The target is a bacterial TerB family tellurite resistance protein.

Target sequence: MIKRDELTKIYNLLKSTSDGNIRELELTHLITMSKNLISPYIFQTKKDFLFFASKIGFTVEDVCYDVLSKVFRKDNFGNFPTLISLFENLNKDSKNDEELNVFLAYQSLLRKITDITINELYA

Starting nanobody, numbered sequentially along the chain: QVQLQESGGGLVQPGGSLRLSCAASGLILLISPTGWFRQAPGKEREFVAMISPLGRRTDYADSVKGRFTISRDNGKNTVYLQMDSLKPEDTAVYYCAARTRPTLYITSPDEVDSWGQGTQVTVSS

The predicted pose of the binder on its target:
């Protein structure tokens, strides 16, 4: 379970990843923390994914990492286009306020996860 | 959607205390402004207290300032309302509420995206 004081840490690592300023060890930790962050959301809102995954022997953790592979996908230049898009959209709506930026970033992340379809993931 | 579950309501004498809890499943409560509203019989649902997503901001209705305290648990997905110095006029059904639109505040019923089912608080001799 993600503790509330970890939300800012995860946010800063997501932003660093979007900016291209993340080391491999930090990225590994970020992916693990991101799995813990989204697991309750997947369990609550992606029941179709979990039902399908259970038919092929996949766990909730497997589904979370499969979803995260879309979020953390690299393009041919080594950039993270999903995260770049997240923060570009954030800049249009955000104020210079850390708490608001953290909230908006997570809301946008959850929206991108919601938009992933079962066909995109398991077709 | 966020599912919100209130607990901690009951009957208490004037001057007494109660602590309400609002538990949520999922990430939304962790990252949403969350608050408490109340509705007395025959009245409109009114704002009581709110807490911002990271807990850095709180706000209270004038009628409860100094008596009620809202807080968030760091490790649990739970928001608390500590109600002290209770008065008969605090008698109402208390609702936990969450807002998922892009703001840090939730101070009007029209701003609420998810409601709990409510818990009764009765302050009587």
């Amino acid at each position: 379970m993600i503790k509330r004081d970890e939300l800012t840490k995860i946010y800063n690592l997501l932003k660093s990843t979007s900016d291209g300023n993340i080391r491999e060890l930090e990225l590994t930790h970020l992916i693990t923390m991101s799995k813990n962050l989204i697991s309750p959301y997947i369990f609550q809102t992606k029941k179709d994914f979990l039902f399908f995954a259970s038919k092929i022997g996949f766990t909730v953790e497997d589904v979370c990492y499969d979803v995260l592979s879309k979020v953390f996908r690299k393009d041919n230049f080594g950039n993270f286009p999903t995260l770049i898009s997240l923060f570009e959209n954030l800049n249009k709506d955000s104020k210079n306020d850390e708490e608001l930026n953290v909230f908006l970033a997570y809301q946008s992340l959850l929206r991108k996860i919601t938009d992933i379809t079962i066909n995109e993931l398991y077709a | 959607q966020v599912q919100l579950q209130e607990s901690g309501g009951g009957l208490v004498q004037p001057g007494g205390s109660l602590r309400l809890s609002c538990a949520a499943s999922g990430l939304i409560l962790l990252i949403s402004p969350t608050g408490w509203f109340r509705q007395a019989p025959g009245k409109e649902r009114e704002f009581v207290a709110m807490i911002s997503p990271l807990g850095r901001r709180t706000d209270y209705a004038d009628s409860v300032k100094g008596r009620f305290t809202i807080s968030r648990d760091n490790g649990k997905n739970t928001v608390y309302l500590q109600m002290d110095s209770l008065k008969p006029e605090d008698t109402a059904v208390y609702y936990c509420a969450a807002r998922t639109r892009p703001t840090l505040y939730i101070t009007s019923p029209d701003e609420v995206d998810s409601w709990g089912q409510g818990t009764q608080v009765t302050v009587s001799s």

All structures and binding outcomes here are computational predictions, and none has been measured.

The first design changes the binder's S to N at position 52 in CDR2 and R to H at position 101 in CDR3. Predicted binding is weaker than for the starting nanobody, which remains the current lead. Neither molecule is placed reliably on the target, so contacts cannot explain the difference.

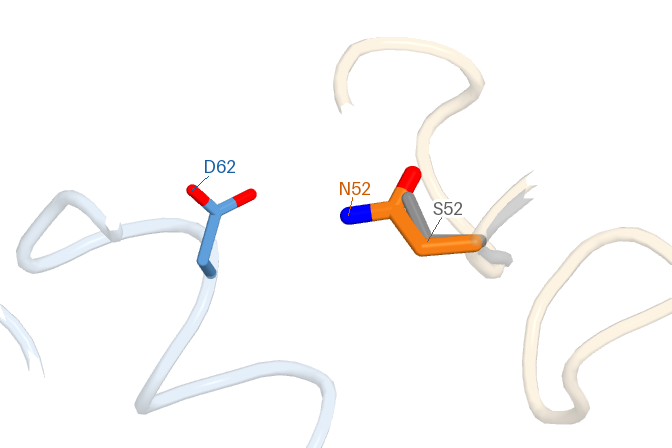
S to N at position 52 near target D62, with the old side chain in gray, the new one in orange and the target in blue. Throughout, dashed lines are the polar contacts of just the one model drawn; the text counts only contacts that most of the models share.

Mutating L to Q at position 30 in CDR1 and L to V at position 54 in CDR2 is predicted to be deleterious. Both mutations reduce the loops' hydrophobic surface, which may matter, although there is still no dependable model of the interface.

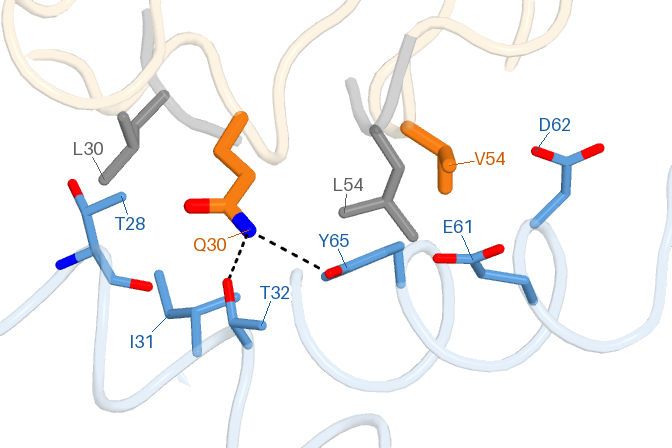
L to Q at position 30 and L to V at position 54, with target T28, I31, T32, E61, D62 and Y65.

With P to Y at position 53 in CDR2 and P to F at position 102 in CDR3, the nanobody is predicted to bind more weakly than the current lead. Two rigid prolines give way to aromatic residues, but no clear binding mode emerges, and their effects cannot be separated.

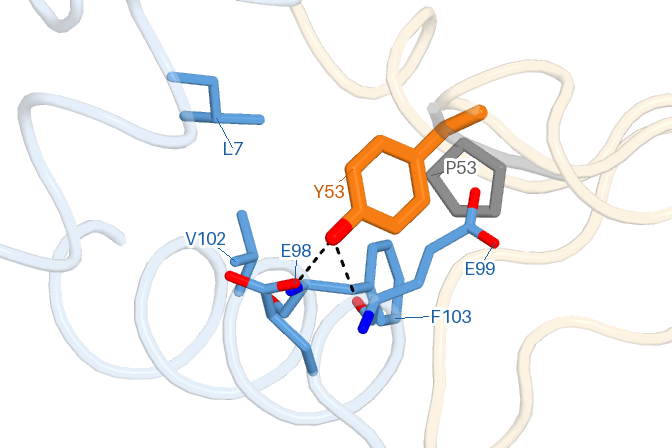
P to Y at position 53, with target L7, E98, E99, V102 and F103.

Pairing I to R at position 31 in CDR1 with L to I at position 54 is predicted to destabilize the complex. One mutation adds a charge and the other moves a side-chain branch, but the placement is too uncertain to say what either meets.

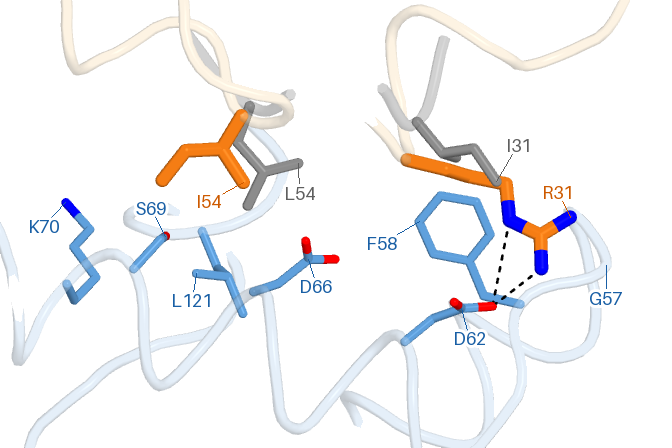
I to R at position 31 and L to I at position 54, with target residues including F58, D62, D66 and K70.

The next design puts two mutations in CDR2, S to H at position 52 and L to Q at position 54. Predicted binding is weaker. The loop gains bulk at one site and polarity at the other without settling on the target.

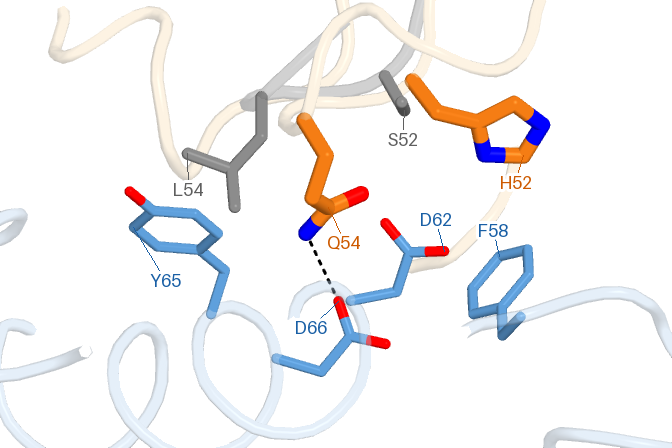
S to H at position 52 and L to Q at position 54, with target F58, D62, Y65 and D66.

S to N at position 52 returns alongside R to H at position 56 in CDR2, and the pair is predicted to be deleterious. Both designs carrying N52 fall behind, though neither isolates it or yields trustworthy contacts.

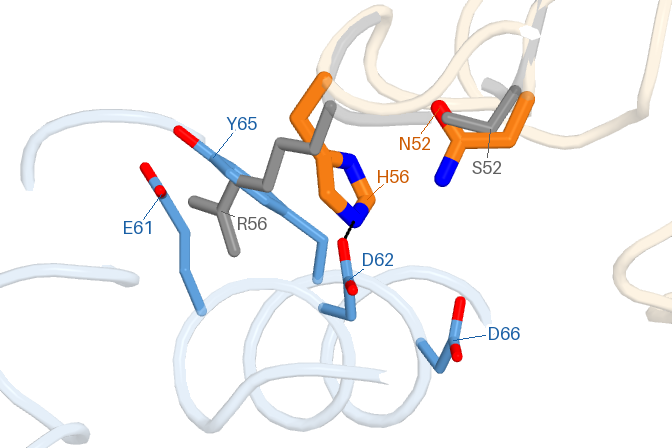
S to N at position 52 and R to H at position 56, with target E61, D62, Y65 and D66.

Changing L to V at position 27 in CDR1 and S to A at position 52 gives weaker predicted binding. These mutations shorten a hydrophobic side chain and remove a hydroxyl, but the interface remains undefined. The starting nanobody is still the current lead.

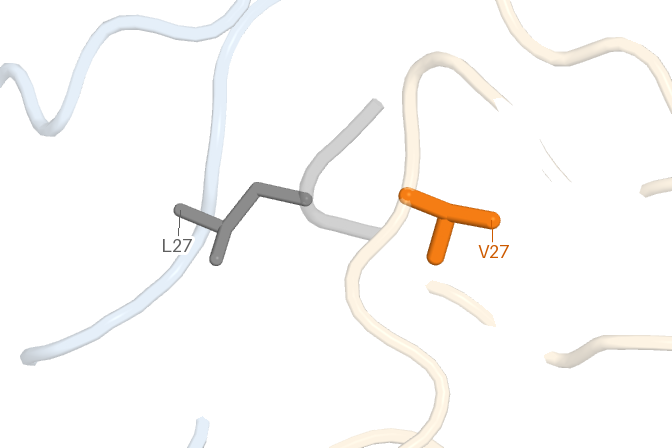
L to V at position 27, with no target residue close enough to be drawn.

A design with P to A at position 33 in CDR1 and P to L at position 53 is predicted to bind far more tightly. The nanobody now has a credible position on the target. Its L53 rests against target F103 and makes a backbone hydrogen bond to target E99, while its A33 has no consistent partner.

Proline lacks a backbone NH and restricts loop shape, so these replacements may let the loops fit the target's helices while supplying a hydrophobic side chain. Neither mutation can be credited alone. Both carry forward, and this design becomes the current lead.

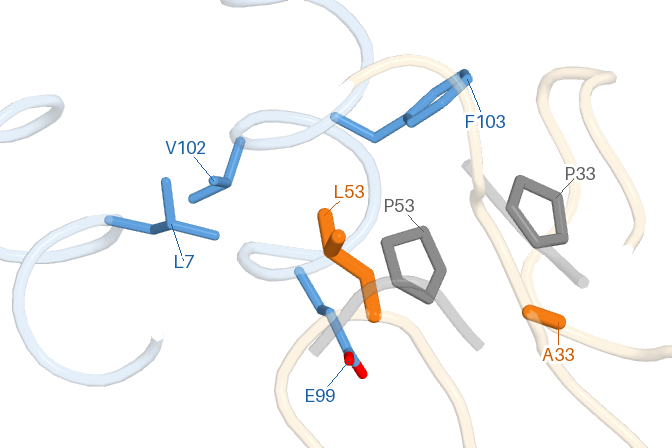
P to A at position 33 and P to L at position 53, with target L7, E99, V102 and F103.

In the binder's CDR3, R to N at position 99 and E to D at position 111 are predicted to destabilize the complex greatly. Neither position holds a steady contact before or after, yet the nanobody shifts. Binder L29 leaves target L37 and L110, and binder S32 leaves target F103. Binder L30 instead meets target I2 and R4, with a backbone hydrogen bond to the latter. The effect seems indirect, perhaps acting through loop shape, and both mutations are dropped.

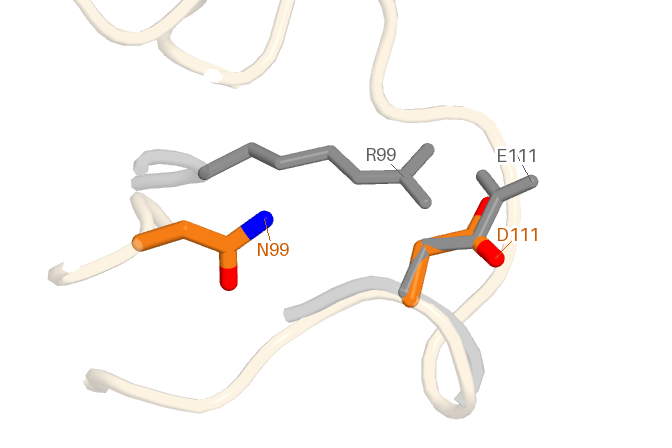
R to N at position 99 and E to D at position 111, with no target residue near enough to show.

Predicted binding is much weaker with L to D at position 54 and R to Y at position 56. In the current lead, L54 lies against target L7, E99 and V102 and makes backbone hydrogen bonds to target R4 and E99. Binder R56 forms a salt bridge with target E98 and leans on E99. The mutant cannot be placed reliably. Plausibly, an acid suits neither the hydrophobic patch nor the nearby glutamates, and tyrosine cannot replace the salt bridge.

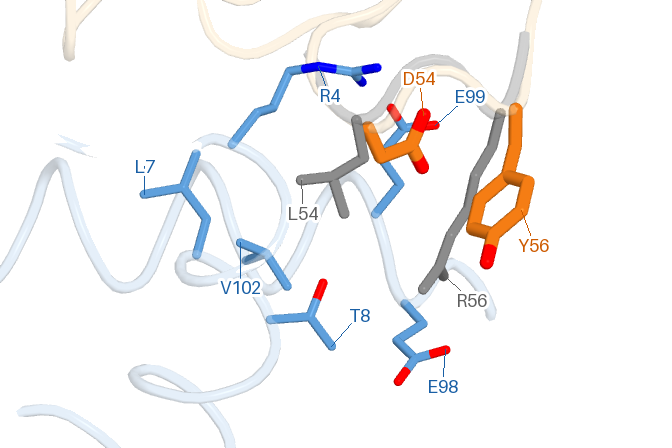
L to D at position 54 and R to Y at position 56, with target R4, L7, T8, E98, E99 and V102.

Combining L to N at position 53 with L to Y at position 54 is predicted to be strongly deleterious. The two leucines cover target L7, V102 and F103 between them, whereas the mutant has no well-defined binding mode. Asparagine may be too polar for this surface, and tyrosine may be too large for position 54.

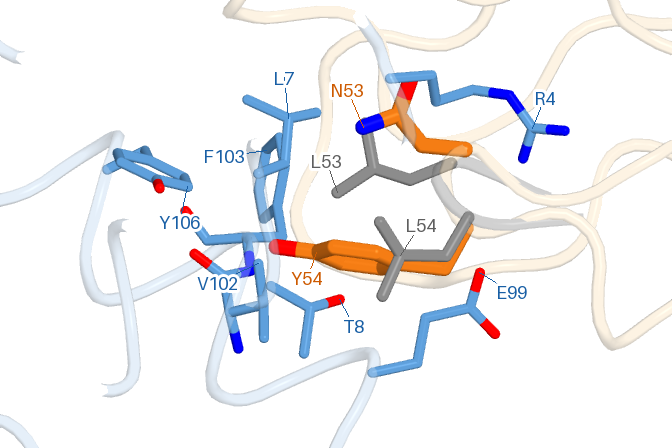
L to N at position 53 and L to Y at position 54, with target residues including L7, E99, V102 and F103.

Together, L to W at position 29 in CDR1 and L to Y at position 53 are predicted to be roughly neutral. Binder W29 keeps the leucine's contacts with target L37 and L110 and adds L7 and P40. Binder Y53 retains target F103 and the backbone hydrogen bond to E99. It also packs against target R4, L7, E99 and V102.

Target R4 gains hydrogen bonds with the backbone of binder I28, I31 and Y53 but loses those with binder L54 and N74, and L54 also leaves target L7. These gains and losses may cancel. The current lead stays, although position 53 evidently has room for a ring.

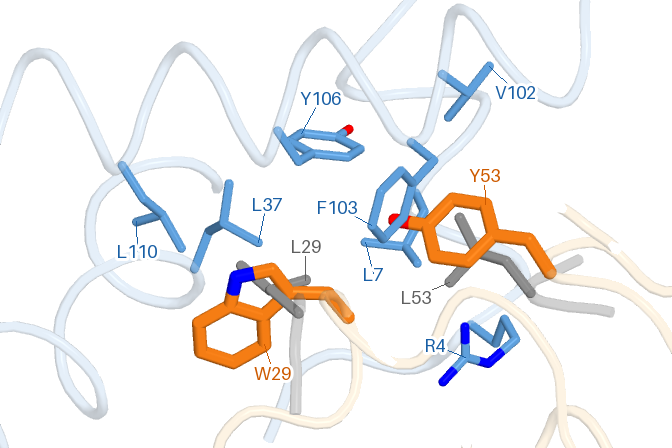
L to W at position 29 and L to Y at position 53, with target R4, L7, L37, V102, F103, Y106 and L110.

Mutating L to F at position 53 and E to D at position 111 is predicted to stabilize the complex. Binder F53 keeps the contact with target F103 and extends to L7, V102 and Y106, while its backbone bonds to target R4 as well as E99. Binder D111, like the glutamate before it, has no steady partner. Elsewhere, binder I28, L29 and L30 gain contacts with target I2, L7 and Q107, respectively. Binder L27 and P102 lose target Q44 and F103, respectively, and binder L54 loses its backbone bond to target R4.

A nonpolar ring filling the hydrophobic patch more fully is a likely explanation, though it is not tested apart from D111. Both mutations carry forward into the current lead.

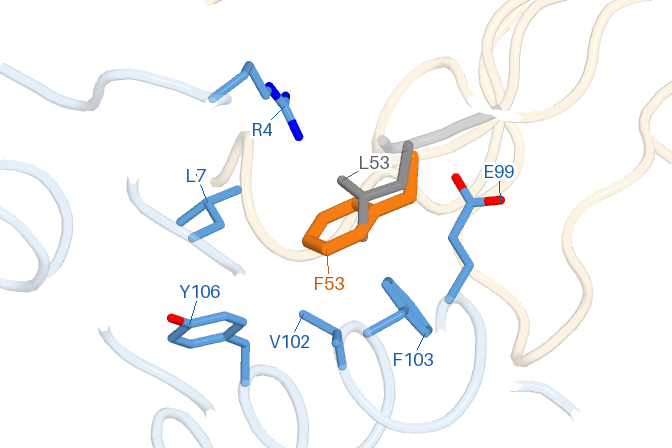
L to F at position 53, with target R4, L7, E99, V102, F103 and Y106.

With L to H at position 30 and L to P at position 54, the nanobody is predicted to bind far more weakly. In the current lead, L30 sits against target Q107 and L110, and L54 touches target L7, E99 and V102 with a backbone hydrogen bond to E99. No dependable arrangement remains after the mutations. Proline removes a backbone NH and may distort CDR2, while histidine may be a poorer match for target L110.

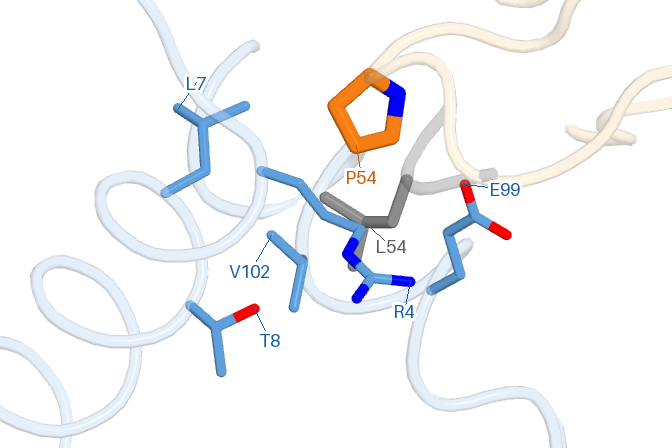
L to P at position 54, with target R4, L7, T8, E99 and V102.

L to M at position 29 and G to N at position 55 in CDR2 are predicted to be deleterious as a pair. Binder L29 reaches target I2, L7, L37 and L110, whereas M29 keeps only L37 and picks up target Y106. Binder G55 merely grazes target E99, and N55 only brushes target R4 and E99. Binder L27 and N74 gain contacts with target Q44 and K3, respectively, and binder N77 hydrogen-bonds to target R4. These additions may not offset the lost leucine packing or glycine flexibility, and the current lead stands.

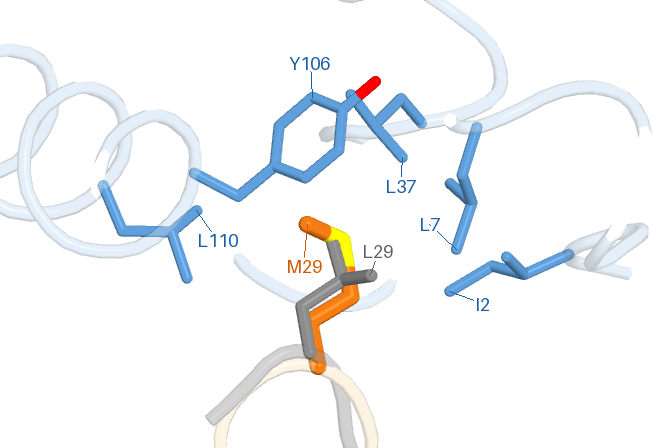
L to M at position 29, with target I2, L7, L37, Y106 and L110.

Changing I to L at position 28 in CDR1 and F to Q at position 53 makes predicted binding much weaker. In the current lead, I28 touches target I2 and F53 spans target L7, V102, F103 and Y106, but the mutant's placement is uncertain. Putting a polar amide on that hydrophobic patch is the likelier cause, though the mutation at position 28 may contribute.

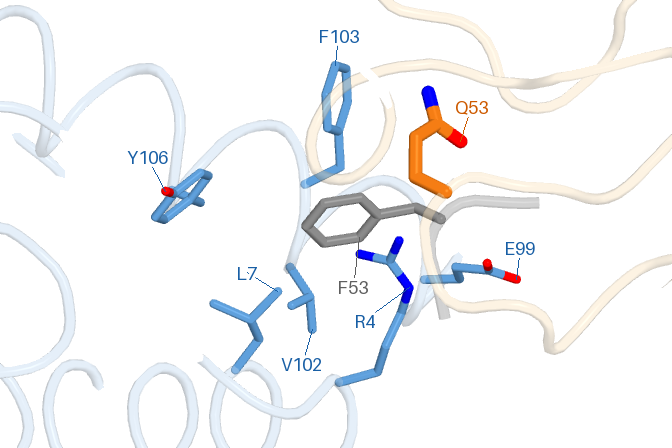
F to Q at position 53, with target R4, L7, E99, V102, F103 and Y106.

The best design overall carries P to A at position 33, P to F at position 53 and E to D at position 111. It is predicted to bind far more tightly than the starting nanobody, with moderate confidence in the modelled interface.

Final sequence: QVQLQESGGGLVQPGGSLRLSCAASGLILLISATGWFRQAPGKEREFVAMISFLGRRTDYADSVKGRFTISRDNGKNTVYLQMDSLKPEDTAVYYCAARTRPTLYITSPDDVDSWGQGTQVTVSS

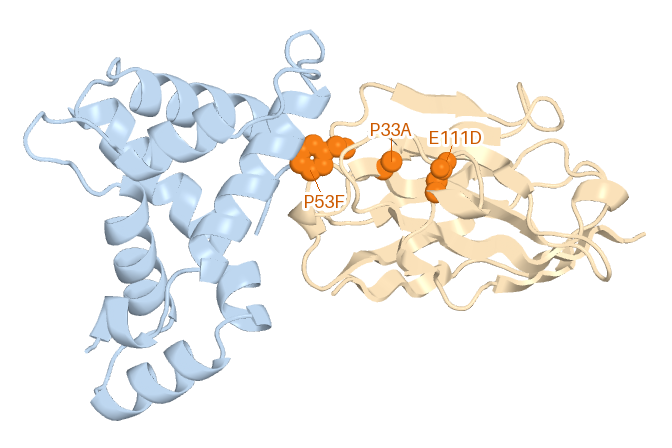
The whole final complex, with the target in pale blue, the binder in pale orange and its mutated side chains A33, F53 and D111 as orange spheres.

The predictions favor a binder that covers this target's hydrophobic surface with CDR2 and CDR1. Position 53 does best with phenylalanine, facing target L7, V102, F103 and Y106. Leucine also serves, and tyrosine is tolerated alongside W29 and A33, although it does not rescue the starting nanobody when paired with F102. Leucine is favored at binder position 54, against target L7 and V102, and at positions 29 and 30, around target L110. Binder A33 and D111 make no steady contact, and their individual value is unresolved.

Polar contacts surround this core. The models favor positive side chains near the target's acidic stretch, where binder R56 pairs with target E98 and binder R57 with target D97 and E99. Binder S52 also hydrogen-bonds to target E99, and framework N74 bonds to target R4 and D5.

Because every design pairs two mutations, the cautions are inferences. The predictions argue against proline or polar amides at position 53, replacing L54, removing the charge at position 56, and assuming that a residue without target contacts, such as binder R99, is free to change.